The site on this CBS domain-containing protein from Bacillota poses a problem of mixed chemistry. Its helices and loops set greasy side chains (Leu70, Ile71, Met78, Leu86) beside acidic and polar ones (Glu65, Asp69, Gln94, His97), and a binder has to cover the first kind without leaving the second buried and unpaired. All structures here are computed, and effects on binding are inferred from those models, not measured.

Target sequence: MPSEAKIKDFMISMSDYPTISINKTLGQAVKIMSNMAKEKGYRWVIVLDESGRLAGFLTMRNVFECINDLIPELSDWMAIYTKAQLIKHTTLDQCIHPLVNISVQESDHPVKAADMILKHRVTILPVLNEHSEVVGIIRPVDIMQFIDKLFND

The starting design is a 67-residue minibinder with two helices and a long tail: SISEDYEAKREALWDQVRAAGELTDELLQAYLAAFAEWRRALRAAGLDRYGYENGYYSGKNSYWDDQ

In silico complex, binder last:
């Protein structure tokens, strides 16, 4: 029944989605994102703190912005080498955008996810369980599956 | 501004790398520290990398890509 629909029925489970620890380096994140985009087409990585709780999201745009903030130019070999060393040693906690505490519960109705996406103008929402652990993510395209089911009654 | 201070430090560090002809361990650590200090200052002030209050673009002119 549409009134009984739950976000967990439409979300992408965390077991099927890439994660990375906030203590990893920018270079390690580039590796994961390169493989992720090539194989699955996902555009975000879930960033977790040391306790396994949500610390934020990392997008390819965030990575490019962070790399550019270190040294914006590739003028010569020394600049390229210096940028490579900085990428190798910069941790992700320095590169993610500050987390806005915007999330939904896996037991919430999909309409709540739609409302949150519109209200906060985000393109991805973390899905938490009752213990505030990340169990998945939900996107506008995932909510379209719920909407489609409404019309196939 | 917070970002202008960082940009000045970054330029000074780059000048030192060029003058030394190498990226020494001391210069690498100074770079990492300057970047971390900049990001920490932005967070303490509630600002994004462009110097705007966090959420400014998402609440006013969202260009969140892509799906």
């Amino acid at each position: 029944m549409p009134s009984e629909a739950k976000i967990k029925d439409f979300m992408i489970s965390m077991s099927d989605y890439p994660t990375i620890s906030i203590n990893k380096t920018l270079g390690q994140a580039v590796k994961i994102m390169s493989n992720m985009a090539k194989e699955k087409g996902y555009r975000w990585v879930i960033v977790l703190d040391e306790s396994g709780r949500l610390a934020g999201f990392l997008t390819m745009r965030n990575v490019f912005e962070c790399i550019n903030d270190l040294i914006p130019e590739l003028s010569d070999w020394m600049a390229i080498y210096t940028k490579a060393q900085l990428i190798k040693h910069t941790t992700l906690d320095q590169c993610i955008h500050p987390l806005v505490n915007i999330s939904v519960q896996e037991s919430d109705h999909p309409v709540k996810a739609a409302d949150m996406i519109l209200k906060h103008r985000v393109t991805i929402l973390p899905v938490l369980n009752e213990h505030s652990e990340v169990v998945g993510i939900i996107r506008p395209v995932d909510i379209m599956q719920f909407i489609d089911k409404l019309f196939n009654d | 501004s917070i970002s202008e201070d960082y940009e000045a430090k970054r330029e000074a560090l780059w000048d030192q790398v060029r003058a030394a002809g190498e990226l020494t361990d001391e210069l690498l650590q100074a770079y990492l520290a300057a970047f971390a200090e900049w990001r920490r200052a932005l967070r303490a002030a509630g600002l994004d990398r462009y110097g705007y209050e966090n959420g400014y673009y998402s609440g006013k002119n969202s260009y969140w890509d892509d799906q």

Each mutant is made from, and compared with, the best design so far.

## Mutant 1

What does W38V+R49M do, in the binder's second helix and tail? It comes out far behind in the prediction, with no reliable pose. The binder's Trp38 lay against target Asp69, while Arg49 formed a salt bridge with that aspartate and touched Glu65. Valine has less reach and methionine no charge, so either loss could matter.

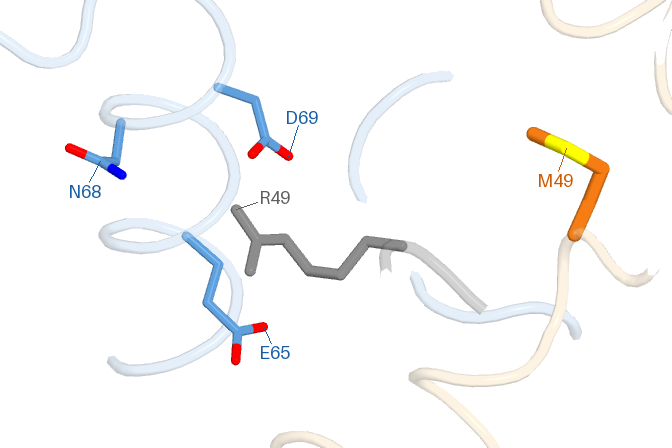
R49M overlaid on the earlier pose near target Glu65, Asn68 and Asp69, with the old side chain gray, the new one orange and target residues blue. These views use one predicted model apiece and draw its polar contacts as dashes; the text follows the consensus of the predictions, so the two can differ.

## Mutant 2

How does F35P+R43I fare, with both mutations in the second helix? The prediction puts it far behind and cannot place it with confidence. Binder Phe35 rested on target Cys66, Leu70, Thr90 and Gln94, and Arg43 hydrogen-bonded to the backbone of target Asp93. Proline tends to break helices, and isoleucine's side chain cannot make that bond.

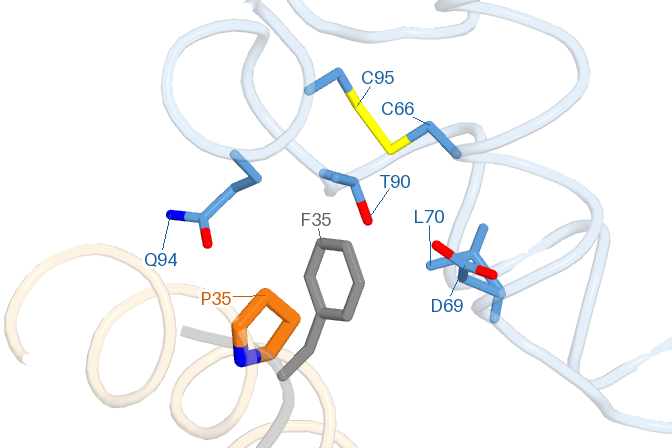
F35P with target Cys66, Asp69, Leu70, Thr90, Gln94 and Cys95.

## Mutant 3

What about F35W+R49D? This pair comes out behind, its modelled pose uncertain. Tryptophan may be too bulky for the space Phe35 filled, and aspartate brings a negative charge where Arg49 paired with target Asp69. The two effects cannot be separated.

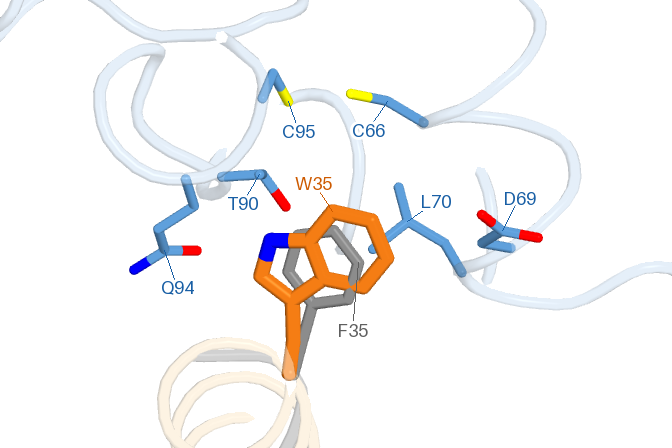
F35W with target Cys66, Asp69, Leu70, Thr90, Gln94 and Cys95.

## Mutant 4

Where does Y6L+L23M+R49Y land? Far behind in the prediction, without a trustworthy pose. Leucine lacks the hydroxyl with which binder Tyr6 bonded to the backbone of target Asp69, and tyrosine cannot keep Arg49's salt bridge. Methionine is floppier than Leu23, which sat against target Tyr81, Thr82 and Gln85 from the loop between the binder's helices.

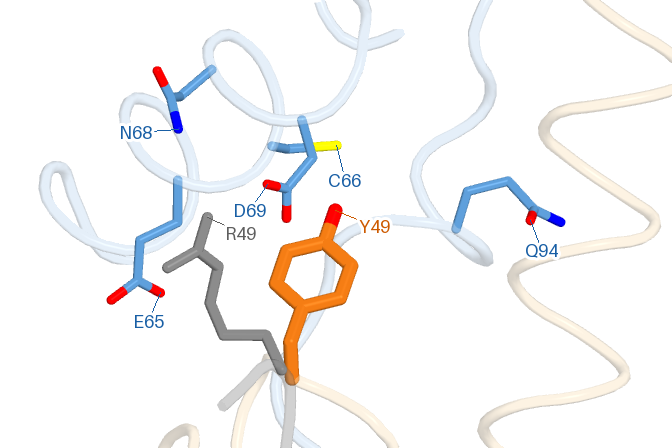
R49Y with target Glu65, Cys66, Asn68, Asp69 and Gln94.

## Mutant 5

What follows from R10W+F35A, one mutation in each helix? The mutant comes out behind in the prediction, and its pose shifts. Binder Arg10 bonded to the backbone of target Asp69 and touched Pro72, whereas Trp10 leans on Ile71. Ala35 keeps none of the phenylalanine's steady contacts, and binder Tyr50 loses its bond to target Glu65. A new bond from binder Arg39 to the target's Cys66 backbone apparently does not compensate.

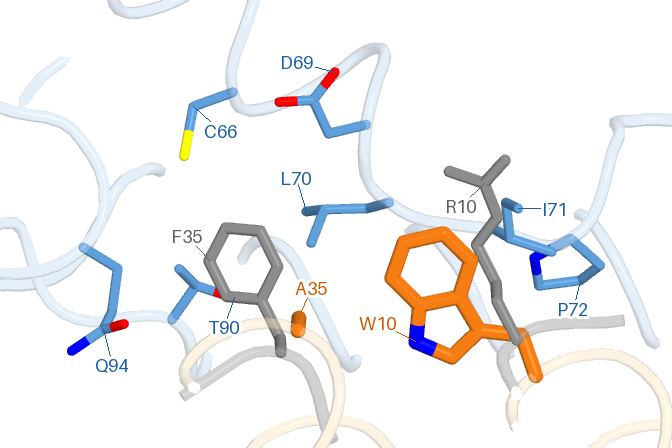
R10W and F35A with target Cys66, Asp69, Leu70, Ile71, Pro72, Thr90 and Gln94.

## Mutant 6

How do the neighboring tail mutations R49N+Y50R compare? They finish about level in the prediction and are not kept. In a shifted pose, Asn49 has no steady partner. Arg50, replacing the tyrosine that bonded to target Glu65, takes over the salt bridge to Asp69 and touches His97. Moving the charge along by one residue may offset its loss.

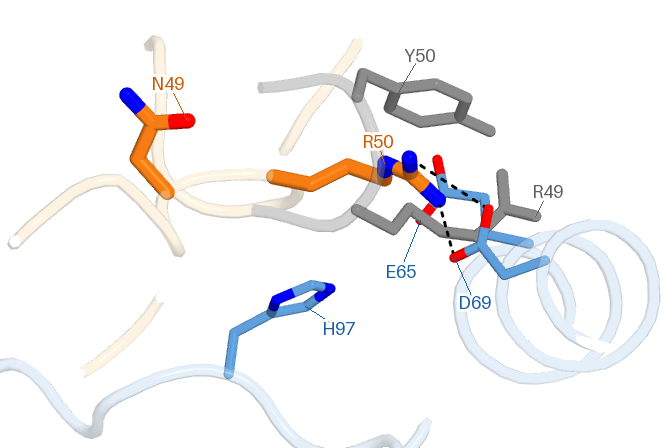
Y50R and R49N near target Glu65, Asp69 and His97, with the old binder overlaid on the new pose.

## Mutant 7

What happens with R10Y+L23P+L32I? It falls far behind in the prediction, and no dependable pose emerges. The binder gives up Arg10, its link to the target's Asp69 backbone, and stiffens the loop beside target Tyr81. Isoleucine also favors helices less than Leu32, which lay on target Leu86 and His89. Any of these could contribute.

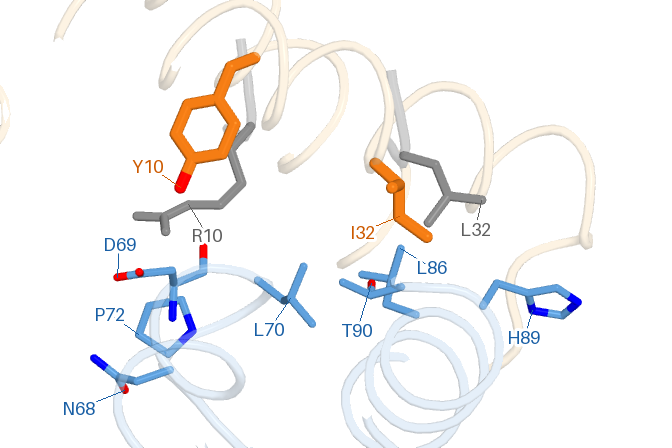
R10Y and L32I overlaid on the earlier pose near target Asp69, Pro72, Leu86 and His89.

## Mutant 8

And E22P+R49P, both outside the helices? These also come out far behind, with the modelled placement in doubt. Binder Glu22 only grazed target Met78, while Arg49 held the salt bridge to Asp69. Besides removing those side chains, prolines restrict the backbone, which may distort either loop.

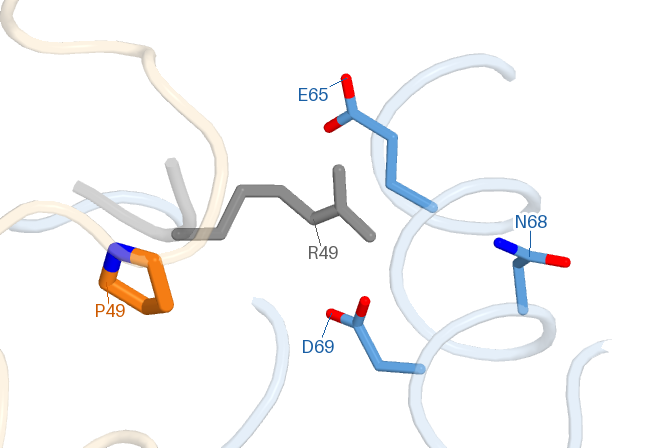
R49P overlaid on the earlier pose near target Glu65, Asn68 and Asp69.

## Mutant 9

What is the effect of L28S+F35L in the second helix? The prediction leaves it behind. Binder Leu28 rested on target Gln85, but Ser28 merely brushes Leu86 and His89. Leu35 keeps only Gln94 among the phenylalanine's target partners. Both side chains shrink, and thinner packing is a plausible cause.

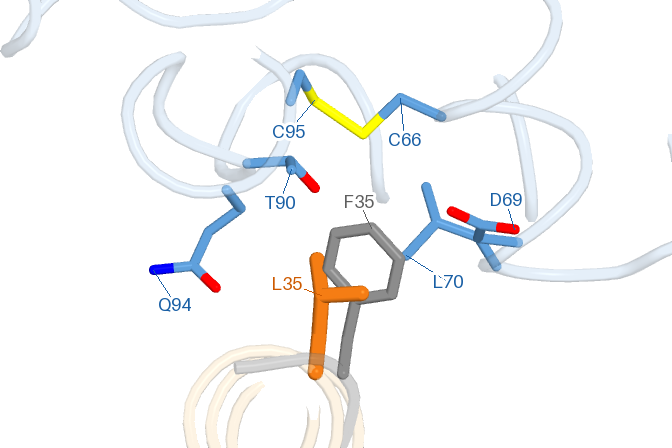
F35L with target Cys66, Asp69, Leu70, Thr90, Gln94 and Cys95.

## Mutant 10

What do the tail mutations S58Y+Q67D bring? The prediction is essentially a tie, so the starting design stays. Binder position 58 has no steady contact as serine or tyrosine, and Asp67 loses the glutamine's contact with target Trp44. Although the pose shifts, that contact seems to count for little.

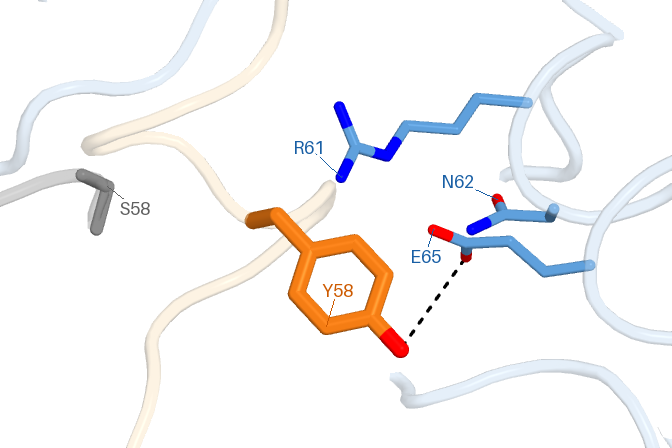
S58Y near target Arg61, Asn62 and Glu65, with the old binder overlaid on the new pose.

## Mutant 11

How does Y31L+R49N+W64Y turn out? It comes out ahead in the prediction and becomes the best design so far. Binder Tyr31 packed against target Ile71, Thr82 and Leu86; Leu31 only skims the last two. Asn49 gives up the salt bridge and just reaches target His97.

As the pose shifts, Tyr64 trades the tryptophan's contact with target Arg121 for hydrogen bonds to the Val100 and Ile102 backbone, an option its hydroxyl provides. Binder Asp48 meets target Pro98, and the backbone of binder Tyr50 bonds to His97. A reseated tail may explain the gain, though no mutation is tested alone.

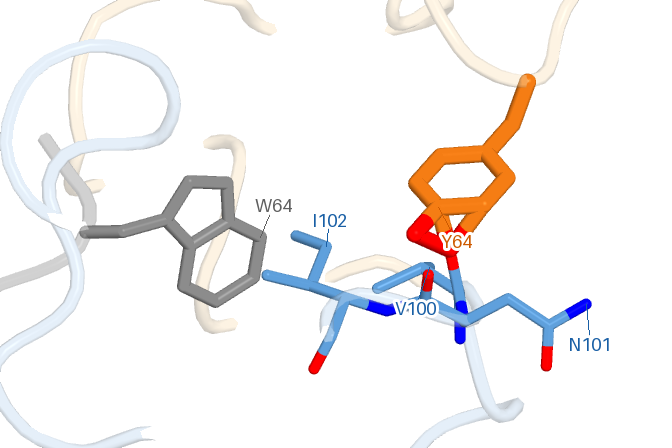
W64Y near target Val100, Asn101 and Ile102, with the old binder overlaid on the new pose.

## Mutant 12

What does R10K+Y63D do to this design? In the prediction it drops far behind. Lys10 keeps the bond to the target's Asp69 backbone but touches Ile71 in place of Pro72. Asp63 bonds to target Thr59, where the tyrosine had grazed Val100. The tail's new contacts with target His97 and Pro98 disappear, perhaps because an added acid sits poorly near this acidic surface.

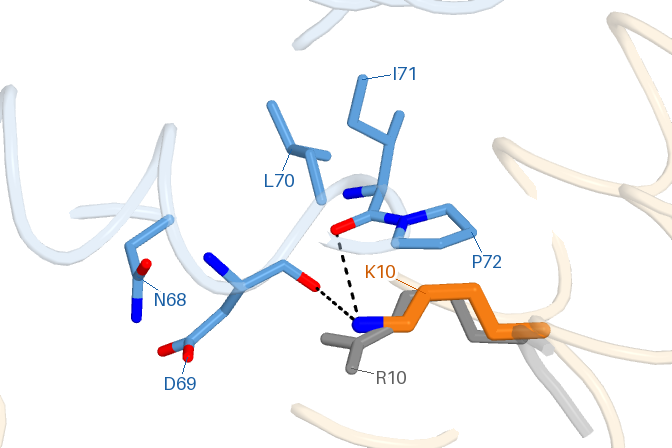
R10K with target Asn68, Asp69, Leu70, Ile71 and Pro72.

## Mutant 13

Where does R18P+R43A+N54L stand? It comes out far behind, lacking a convincing predicted pose. Binder Arg18 hardly reached target Glu73, but proline there may disturb the first helix. Alanine removes Arg43's bonds to the target backbone at Asp93 and Ile96, and leucine removes Asn54's bond to target Glu65.

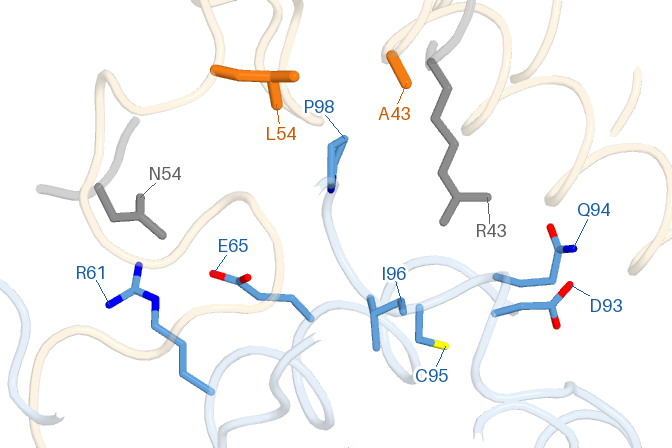
R43A and N54L overlaid on the earlier pose near target Glu65, Asp93 and Ile96.

## Mutant 14

What comes of W14F+Y63K, in the first helix and tail? The prediction puts it ahead, and both mutations are carried forward. Phe14 covers target Ile71, Met78, Ala79 and Thr82 as the tryptophan did. Lys63 exchanges the tyrosine's glancing contact with target Val100 for a salt bridge to Asp69, and binder Arg18 gains one to target Asp76. Together with the earlier Asp63 result, this suggests that positive charge suits position 63, though both mutants carry a second change.

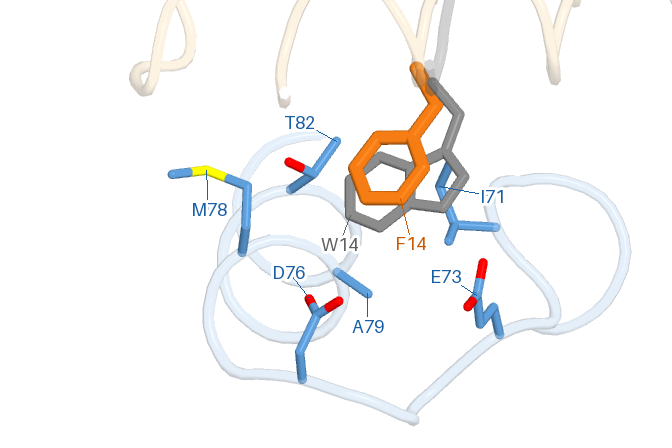
W14F with target Ile71, Glu73, Asp76, Met78, Ala79 and Thr82.

## Mutant 15

How does Y6F+L23F+L31V perform? It comes out far behind in the prediction, in a shifted pose. Without a hydroxyl, Phe6 loses the bond to the target's Asp69 backbone. Phe23 keeps target Tyr81 but swaps Thr82 and Gln85 for Trp77 and Met78, while Val31 only brushes Thr82. Binder Phe14 loses target Ile71 and Ala79, suggesting that the helices have slipped.

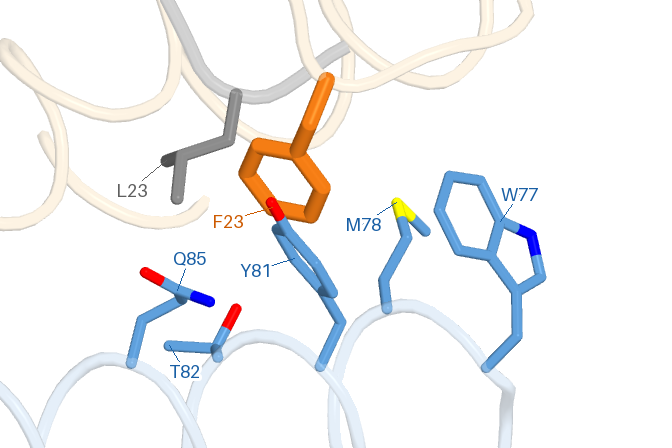
L23F with target Trp77, Met78, Tyr81, Thr82 and Gln85.

## Mutant 16

What about three arginines, L31R+A36R+G55R? The mutant lands far behind in the prediction, with no settled pose. Binder Leu31 lightly touched target Thr82 and Leu86, Ala36 grazed Gln94, and Gly55 had no steady partner. So little lost contact explains little, but a charge beside greasy Leu86, or bulk in place of glycine, could be costly.

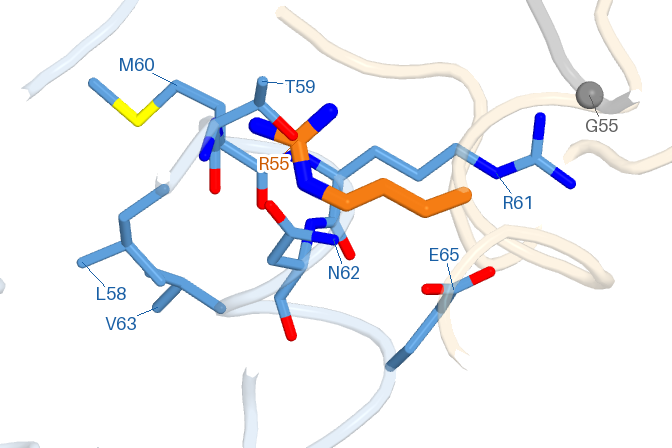
G55R overlaid on the earlier pose near target residues Leu58 to Val63 and Glu65.

## Mutant 17

What results from F14L+F35H+E53A? It comes out ahead in the prediction and takes over as the best design so far. Leu14 retains target Ile71, Ala79 and Thr82 but releases Met78. His35 keeps Leu70 and Gln94, giving up Cys66, Asp69 and Thr90; its flat, polar ring may suit that mixed patch. Ala53 drops an acid that barely met target Trp44 and Thr59.

Elsewhere, binder Arg18 bonds to target Ser75, Asp48 bonds to His97 and Leu31 settles on Leu86, while Tyr50 loses Cys66 and Asp69. These trades do not single out a cause.

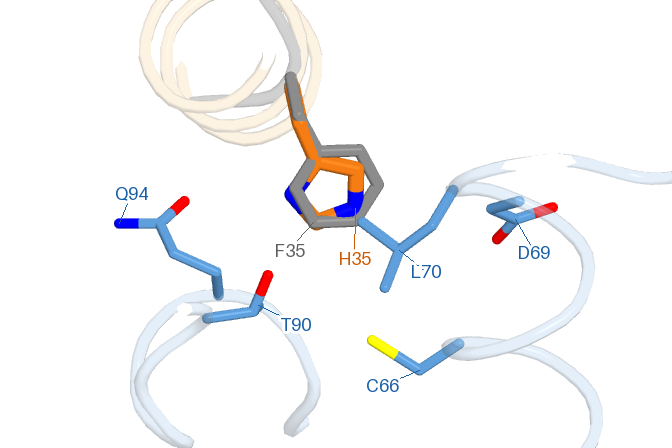
F35H with target Cys66, Asp69, Leu70, Thr90 and Gln94.

## Mutant 18

What does L23G+S58Q do? The prediction places it far behind. Glycine gives up Leu23's packing on target Tyr81, Thr82 and Gln85, and only skims Ala79, Ile80 and Lys83. The pose shifts, pulling binder Leu14 off its patch. Position 58 grazes target Arg121 both before and after, so the missing leucine is the likelier cause.

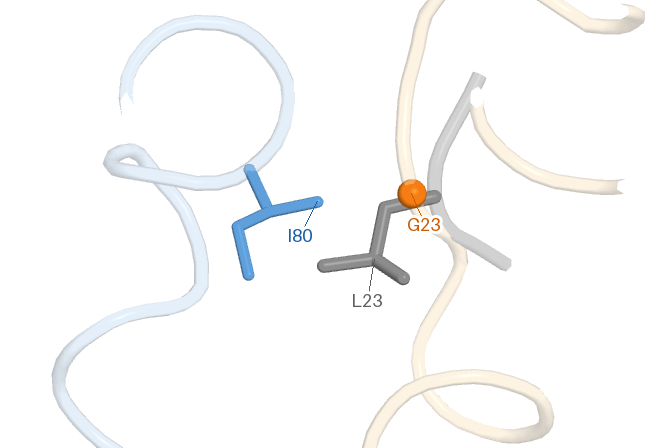
L23G near target Ile80, with the old binder overlaid on the new pose.

## What this target wants

The best design overall is mutant 17, which comes out far ahead of the start in the prediction and has a confidently modelled interface. Relative to the start it carries W14L+Y31L+F35H+R49N+E53A+Y63K+W64Y.

Final sequence: SISEDYEAKREALLDQVRAAGELTDELLQALLAAHAEWRRALRAAGLDNYGYANGYYSGKNSKYDDQ

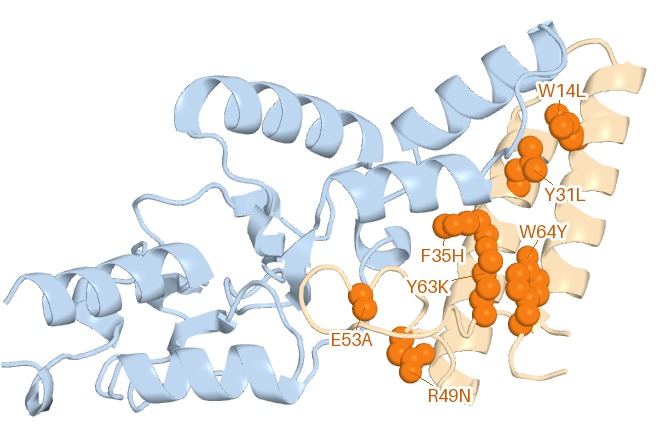
The whole final complex, with the target pale blue, the binder pale orange and side chains that differ from the start as orange spheres.

Since mutations came in groups, individual preferences remain inferences. The predictions favor moderately sized hydrophobic side chains along the target surface from Ile71 to His89, supplied by binder leucines 14, 23, 28, 31 and 32. Every mutant that replaces Leu23 falls far behind. Position 35 does best with a modest ring, histidine or phenylalanine, against target Leu70 and Gln94.

They also favor hydrogen-bond donors aimed at the target backbone: binder Tyr6 and Arg10 at Asp69, Arg39 at Gln94 and Ile96, and Arg43 at Asp93 and Ile96. Binder Trp38 covers target Asp69, and Arg18 pairs with Ser75 and Asp76. In the tail, Asp48, Tyr52 and Tyr56 meet the target stretch from His97 to Val100, while position 49 accepts asparagine despite the lost salt bridge.

The predictions argue against prolines in the helices or the loops tested, stripping away those backbone donors, tiny side chains at 23, 28 or 35, arginine at 31 and an acid at 63.